Client: The target is the ribonuclease P protein component from Rhodospirillaceae: MGSCPSAPPENAPRRDGESQQDDPGHPLSPGPLSGTESQGPSPGSHKDRSALAVGRLKQRADFLRVAGKRCKWAAPGLVLQAAVQPAPRAGRHPALPLPPPIRVGFTTSKKVGNAVERNRARRRLRAAVDLVIATEAKGGHDYVVIGRAATLGRPFDLLVADLRAALKRLGMRR

The starting minibinder is: PLPGYSEEEYERAWNLYYDILFDLFVLEYFDEEFTEEQMEEVLRELRRRLRERGVPERIVEYQIRYARRFLRGWIPQ

In silico complex, binder last:
């Protein structure tokens, strides 16, 4: 379990579905429809130090898409997953705002505890992400940060270090 | 959409699929190694919950096959 695998088969828009044009049982991309209107700044020549716009990954289909790329690193206090953002749909025009260059989703293992404990873990992970992701993570990617049993008890400085280490291990540091 | 089902029925079925699979797989196994036995447990429970929510059996069959291919990729070789 370690580094990101190489690029998936050439047809990335599919969810690794079973067939190449199977419409009956294969959703195309239900997640990016409504509620995803985010303003992103120009992605121009992004440098390591410039903050990038960060949006939220909210749709469960997007969480499963990111998981299907199998690009993950498990640190003591969190698991980080990463995936290249999906290509814009054909026919989109530049009149619409670009999506944010980074989106982050948060979830937790049930081993963290009950719903209250899981919410606390997500809040701690969000705080770590707020310190790190906009300036240190590679753009053009979606990330999922997963709480583990140790997330609640781990000192916050170490959670931040875990996130930085995971970004480095996945090749996602700027 | 599938023949014989409206777009709303089909979209509802797949929204339920993603919600349920997220709960069964992401919340339980994302931070662990995954086994074939665990995959079969996830698929059994996914089928049960989809049926419980009224997803038509023909759609459930497609969804279970799709989920199996997805989950198998998480089993180490």
């Amino acid at each position: 379990m370690g580094s990101c695998p190489s690029a998936p088969p050439e047809n990335a828009p599919r969810r690794d579905g079973e067939s190449q044009q199977d419409d009956p049982g294969h959703p195309l991309s239900p997640g990016p429809l409504s509620g995803t209107e985010s303003q992103g700044p120009s992605p121009g020549s992004h440098k390591d130090r410039s903050a990038l716009a960060v949006g939220r990954l909210k749709q469960r289909a997007d969480f499963l898409r990111v998981a299907g790329k199998r690009c993950k690193w498990a640190a003591p206090g969190l698991v980080l997953q990463a995936a290249v953002q999906p290509a814009p749909r054909a026919g989109r025009h530049p009149a619409l705002p670009l999506p944010p260059p980074i989106r982050v989703g948060f979830t937790t293992s049930k081993k963290v505890g009950n719903a209250v404990e899981r919410n606390r873990a997500r809040r701690r992970l969000r705080a770590a992400v707020d310190l790190v992701i906009a300036t240190e993570a590679k753009g053009g990617h979606d990330y999922v940060v997963i709480g583990r049993a140790a997330t609640l008890g781990r000192p916050f400085d170490l959670l931040v270090a875990d996130l930085r280490a995971a970004l480095k291990r996945l090749g996602m540091r700027r | 959409p599938l023949p014989g089902y409206s777009e709303e029925e089909y979209e509802r079925a797949w929204n339920l699929y993603y919600d349920i699979l997220f709960d069964l797989f992401v919340l339980e196994y994302f931070d662990e190694e995954f086994t074939e036995e665990q995959m079969e447990e996830v698929l059994r429970e996914l089928r049960r919950r989809l049926r419980e929510r009224g997803v038509p059996e023909r759609i459930v069959e497609y969804q279970i096959r799709y989920a199996r291919r997805f989950l198998r990729g998480w089993i180490p070789q």

Consultant: All the structures and binding outcomes here come from computer modelling, not from measurement.

Client: What does W74M do? In the binder's third helix, Trp74 rests on the target's Ala67 and Lys72 and hydrogen-bonds to the Ala67 backbone.

Consultant: It brings a large predicted gain, and this mutant becomes the parent sequence. Met74 lies against the target's Gly68 and Arg70. The binder shifts, losing links to target Arg60 and Lys110, while its Phe30 reaches target Val79, Ser109 and the Lys72 backbone. A slimmer, flexible side chain may let the binder settle more closely.

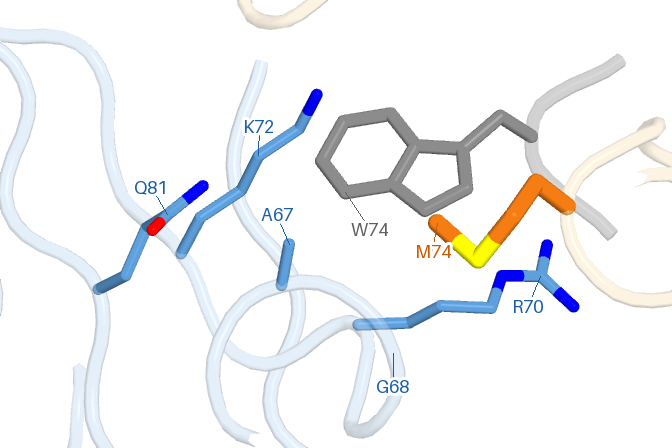
W74M, with the old side chain in gray, the new in orange, and target residues including Ala67, Gly68 and Arg70 in blue. Throughout, dashed lines are the polar contacts of just the one model drawn; the discussion ignores those that don't recur across predictions.

Client: And F30Y? That binder loop residue sits against the target's Val79, Ser109 and Ile146, with a backbone hydrogen bond to Lys72.

Consultant: Predicted binding is about the same, so the parent sequence stays. Tyr30 keeps those contacts and adds a hydrogen bond to Ser109, but binder Leu27 leaves target Lys110. The new bond may only repay the cost of taking a hydroxyl out of water.

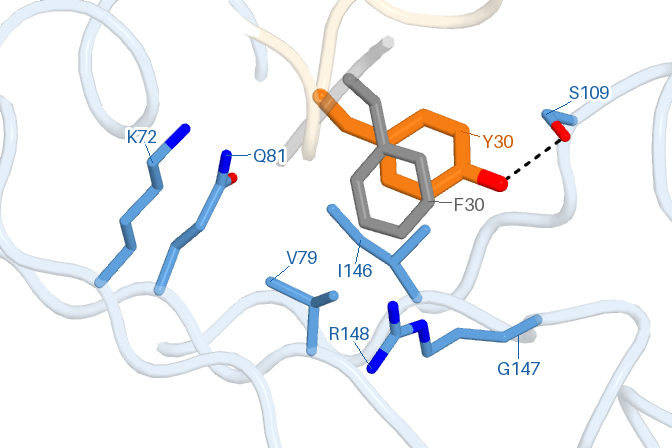
F30Y beside target Lys72, Val79, Ser109 and Ile146.

Client: What about F22Y with V26L, in the binder's first helix? Phe22 touches the target's Arg60, Phe63 and Thr107, and Val26 touches its Leu64.

Consultant: The modelled interaction gets stronger, and both substitutions enter the parent sequence. Tyr22 stays on Arg60 and Phe63 and hydrogen-bonds to Thr107, while Leu26 reaches Phe63. Binder Tyr66 also meets target Asp23. Fuller coverage of the hydrophobic patch could explain the result, though this mutant cannot separate the two substitutions.

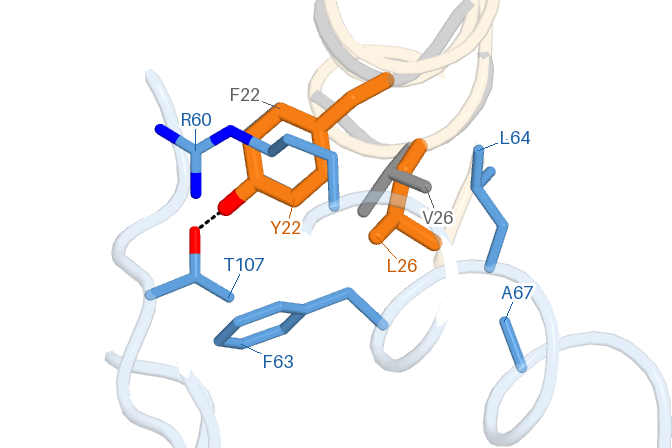
F22Y and V26L near target Arg60, Phe63, Leu64 and Thr107, with the old binder laid onto the new pose.

Client: How does Y18D fare? Tyr18, in the same helix, lies along the target's Arg60, Ala61, Leu64 and His26, and hydrogen-bonds to that histidine.

Consultant: It makes little predicted difference and is not kept. In a shifted pose, Asp18 loses His26 but still touches the other residues. The large ring appears dispensable here.

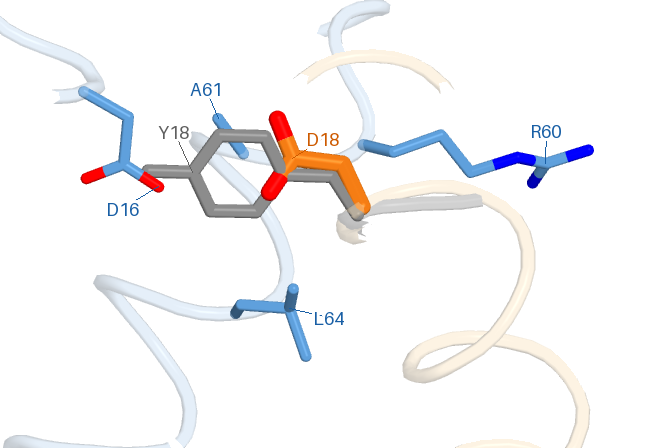
Y18D near target Arg60, Ala61 and Leu64, with the old binder laid onto the new pose.

Client: What happens with F25L? Binder Phe25, also in the first helix, only grazes the target's Leu64.

Consultant: Predicted binding is weaker, so Phe25 stays. Leu25 makes fuller contact with Leu64, but the binder moves. It gains contacts with target Lys110, its Tyr18 loses links to target His26 and Arg60, and the backbone bond to target Lys72 passes from binder Phe30 to Asp31. An aromatic ring may help set the binder's position, even with little direct contact.

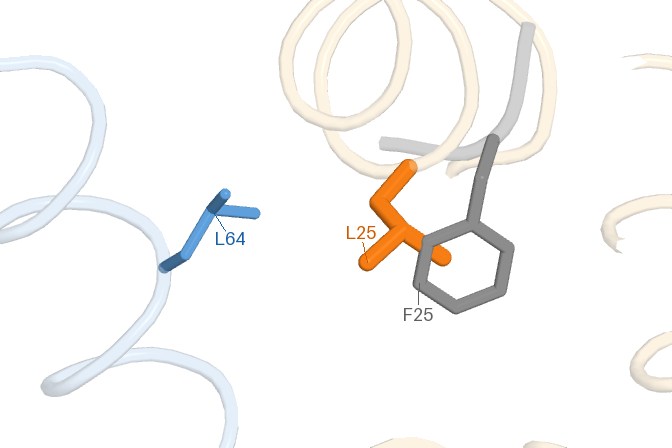
F25L next to target Leu64.

Client: And R69E, a charge reversal in the binder's third helix? Arg69 forms a salt bridge with the target's Asp23.

Consultant: The modelled interaction is essentially unchanged, and the parent sequence stands. Glu69 finds no lasting partner, and binder Tyr18 slips off target Leu64. The bridge probably contributes little, as is common for charge pairs exposed to water.

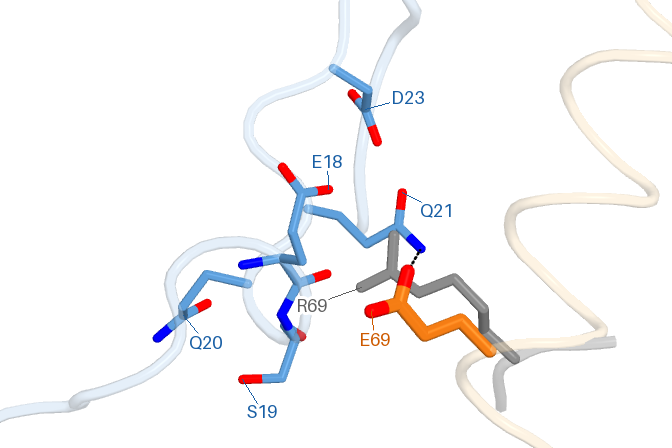
R69E near target Glu18, Gln20 and Asp23.

Client: What about Y66L? Binder Tyr66, a turn away, leans on the target's Asp23 and His26 and hydrogen-bonds to the latter.

Consultant: Predicted binding holds level, and Tyr66 is retained. The pose shifts, Leu66 has no stable target contact, and binder Tyr18 loses its own bond to His26. This stretch near the target's N-terminus seems to offer little grip.

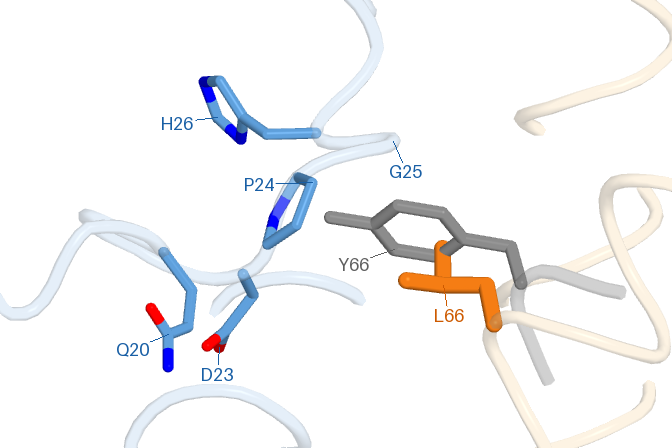
Y66L near target Asp23, Pro24, Gly25 and His26.

Client: What does L26T do? Leu26, in the binder's first helix, rests against the target's Phe63.

Consultant: It is predicted to impair binding and is dropped. Thr26 merely brushes target Leu64. Being shorter and partly polar, threonine probably covers this hydrophobic surface less well.

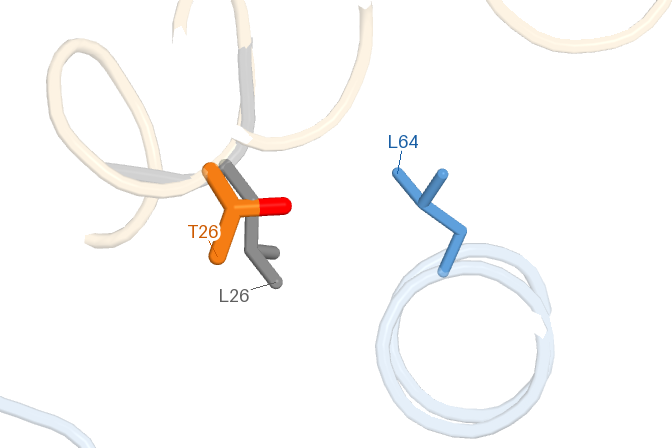
L26T near target Leu64, with the old binder laid onto the new pose.

Client: And W14M? Earlier in that helix, Trp14 lies on the target's His26 and Pro27.

Consultant: There is no clear predicted change, so the parent sequence stays. Met14 makes no persistent contact. As the binder shifts, its Tyr18 and Tyr66 lose links to the same target segment, while its Glu28 settles against target Lys110. Again, the N-terminal contacts look expendable.

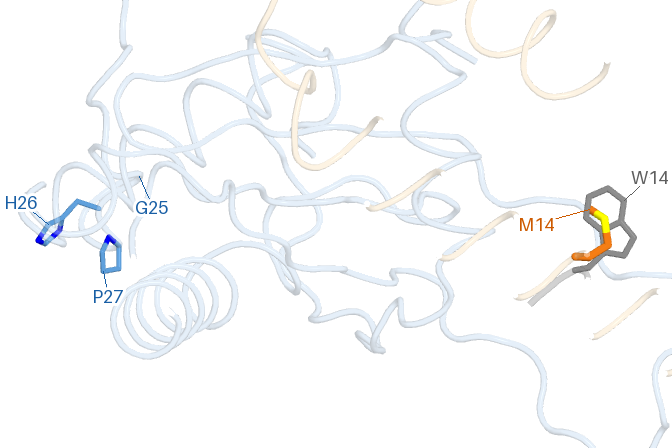
W14M beside target Gly25, His26 and Pro27.

Client: How about Y22L? Binder Tyr22 lies against the target's Arg60 and Phe63 and hydrogen-bonds to Thr107.

Consultant: That is a large predicted loss, so Tyr22 remains. Leu22 touches Arg60 and Leu64 but reaches neither Phe63 nor Thr107, and binder Tyr18 comes off Leu64. A broad, flat ring likely fits between the arginine and phenylalanine in a way that branched leucine cannot.

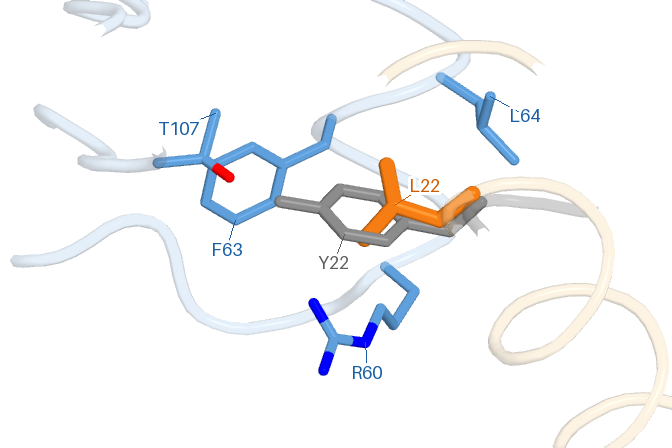
Y22L among target Arg60, Phe63, Leu64 and Thr107.

Client: What about Y22F with E28F? Binder Tyr22 has those same partners, and Glu28, near the end of the first helix, forms a salt bridge with the target's Lys110.

Consultant: The modelled interaction gets far weaker, and neither substitution is kept. The mutant has no reliable predicted pose, so its contacts cannot be described. Trading a charge pair for a bulky hydrophobic group could be costly, but this mutant alone cannot assign the blame.

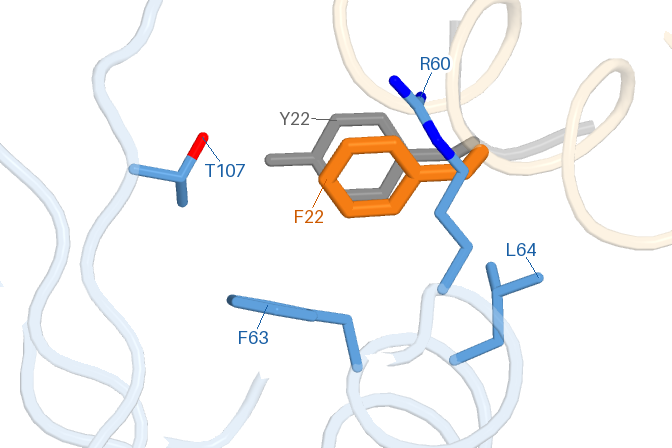
The Y22F substitution of the double mutant, with target Arg60, Phe63, Leu64 and Thr107.

Client: And Y10L? Tyr10, early in the binder's first helix, touches the target's Pro27 and hydrogen-bonds to the backbone of Pro24 and Gly25.

Consultant: Predicted binding hardly moves, and the parent sequence is unchanged. Leu10 has no regular partner. Binder Tyr18 and Tyr66 also lose N-terminal contacts, and binder Leu27 leaves target Lys110. That segment, rich in proline and glycine, may be too mobile to anchor the binder.

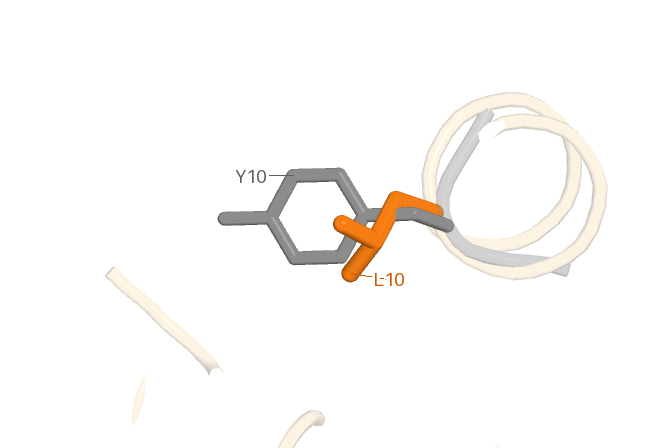
Y10L, with the old binder laid onto the new pose and no target residue close enough to be drawn.

Client: What happens with E28D, which shortens the binder side chain that pairs with the target's Lys110?

Consultant: It is predicted to impair binding, so Glu28 stays. Asp28 still forms the salt bridge and also presses against Lys110, while binder Tyr66 loses target Asp23. These contacts do not readily explain the result. Glutamate's longer reach or greater preference for helices may matter.

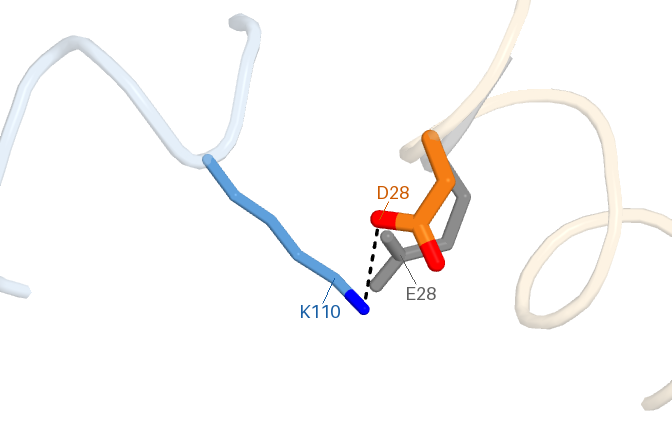
E28D beside target Lys110.

Client: How does F30I fare? In the binder's loop, Phe30 contacts the target's Val79, Ser109 and Ile146, and its backbone bonds to Lys72.

Consultant: Predicted binding is stronger, and this mutant becomes the parent sequence. Ile30 keeps Ile146 and the Lys72 bond but gives up Val79 and Ser109. The pose shifts, loosening binder Tyr18 and Tyr66 from the target's N-terminal segment. The contacts alone do not account for the gain, but a compact, branched side chain may seat the loop better than either aromatic ring.

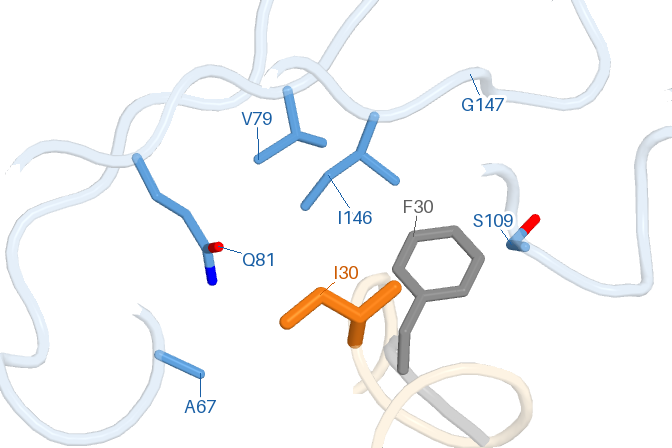
F30I near target Val79, Ser109 and Ile146.

Client: What about F25Y with D31E? Binder Phe25 just skims the target's Leu64. Asp31, in the binder's loop, lies against target Arg148 in a salt bridge and makes a backbone hydrogen bond to Lys111.

Consultant: The modelled interaction stays about level, and the pair is not adopted. Tyr25 also skims Leu64, and Glu31 keeps Arg148 but loses the Lys111 bond. In the shifted pose, binder Met74 touches target Gly68. Preserving the ring and the charge may be enough, though opposing effects could also cancel.

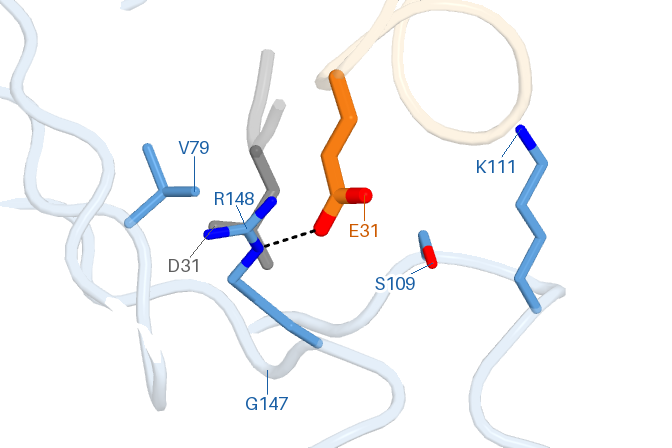
The D31E substitution of the double mutant, near target Ser109, Lys111 and Arg148.

Client: And E11I with L27N, both in the binder's first helix? Glu11 has no consistent target contact, while Leu27 rests on the target's Lys110 and shares a backbone hydrogen bond with it.

Consultant: Together they give a predicted loss and are discarded. Ile11 likewise finds no partner. Asn27 still touches Lys110, but the pose shifts, the backbone bond goes, and binder Asp23 loses its salt bridge to that lysine. Disruption around Lys110 is a plausible cause, although an effect of E11I cannot be excluded.

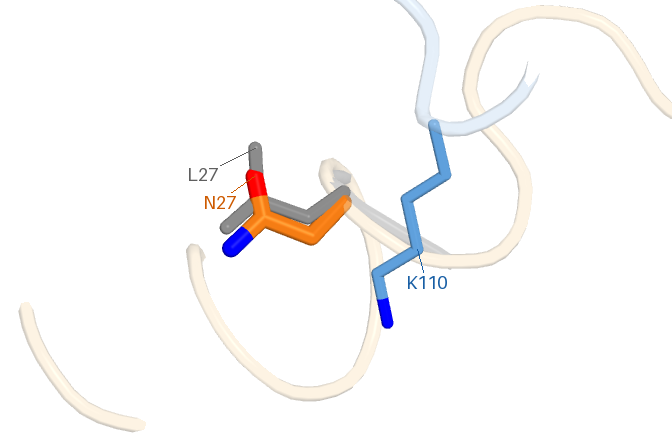
The L27N substitution beside target Lys110, with the old binder laid onto the new pose.

Client: What does E8A do? Glu8, near the start of the binder's first helix, has no lasting contact with the target.

Consultant: Predicted binding is much the same, so Glu8 stays. The pose shifts, but Ala8 also remains clear of the target, which suggests this position lies outside the interface.

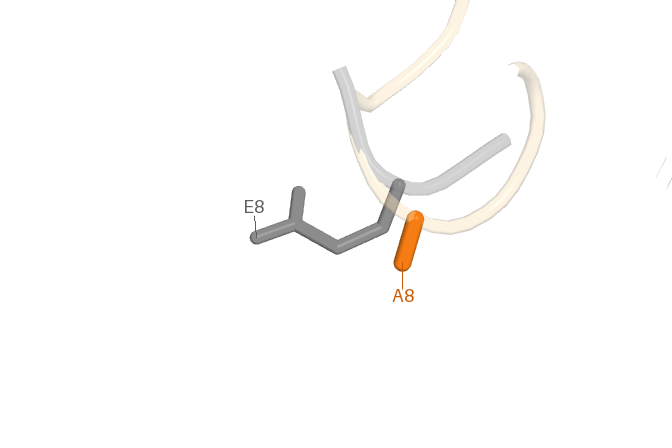
E8A, with no target residue close enough to be drawn.

Client: And Y22F on its own? Binder Tyr22 still sits on the target's Arg60 and Phe63, with its hydroxyl bonded to Thr107.

Consultant: There is no appreciable predicted change, and the parent sequence keeps Tyr22. Despite a shifted pose, Phe22 holds Arg60 and Phe63, losing the Thr107 bond. The ring thus seems to matter more than the hydroxyl. This points toward V26L for the earlier paired gain and E28F for the paired loss, although the parent sequences differed.

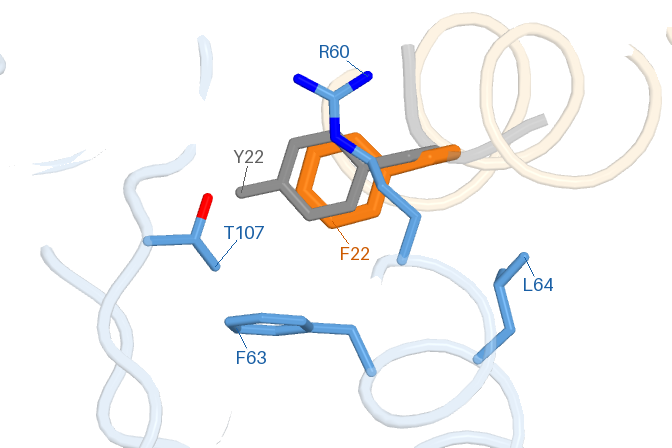
Y22F among target Arg60, Phe63, Leu64 and Thr107.

Client: Which design comes out best overall?

Consultant: The one carrying F22Y, V26L, F30I and W74M, which has a confidently modelled interface and far stronger predicted binding than the start: PLPGYSEEEYERAWNLYYDILYDLFLLEYIDEEFTEEQMEEVLRELRRRLRERGVPERIVEYQIRYARRFLRGMIPQ

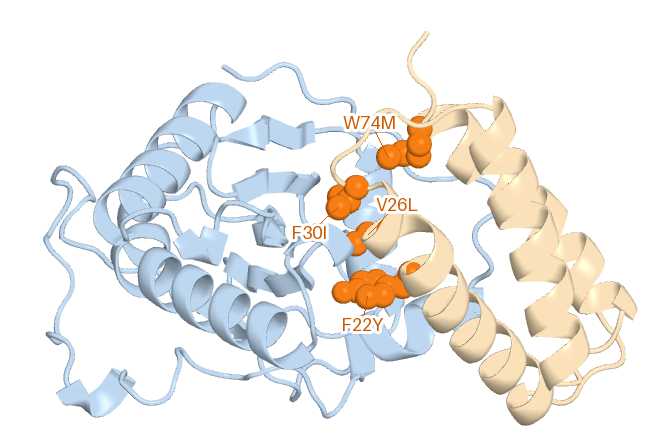
The whole final complex, with the target pale blue, the binder pale orange and the side chains that differ from the start as orange spheres.

Client: So what does this target want from a binder?

Consultant: The predictions favor hydrophobic coverage of the target helix bearing Arg60, Phe63, Leu64 and Ala67. On the binder, that means an aromatic ring at position 22, leucine at 26, and methionine over tryptophan at 74. Isoleucine is preferred at binder position 30, against target Ile146, with its backbone bonded to target Lys72.

Nearby, the target's positive Lys110, Lys111 and Arg148 meet the binder's acidic Asp23, Glu28, Asp31 and Glu32. Of those, only position 28 is varied alone, and glutamate is favored there. Binder Leu27 also looks worth keeping for its backbone bond to target Lys110.

The predictions disfavor leucine at binder positions 22 and 25, threonine at 26, aspartate at 28 and, less certainly, asparagine at 27 and phenylalanine at 28. Binder positions 8, 10, 14, 18, 66 and 69 each tolerate the substitution tried. Most of these touch the target's N-terminal segment, where partners change from model to model, so the predictions favor building on the target's helix and the neighboring strands and basic residues.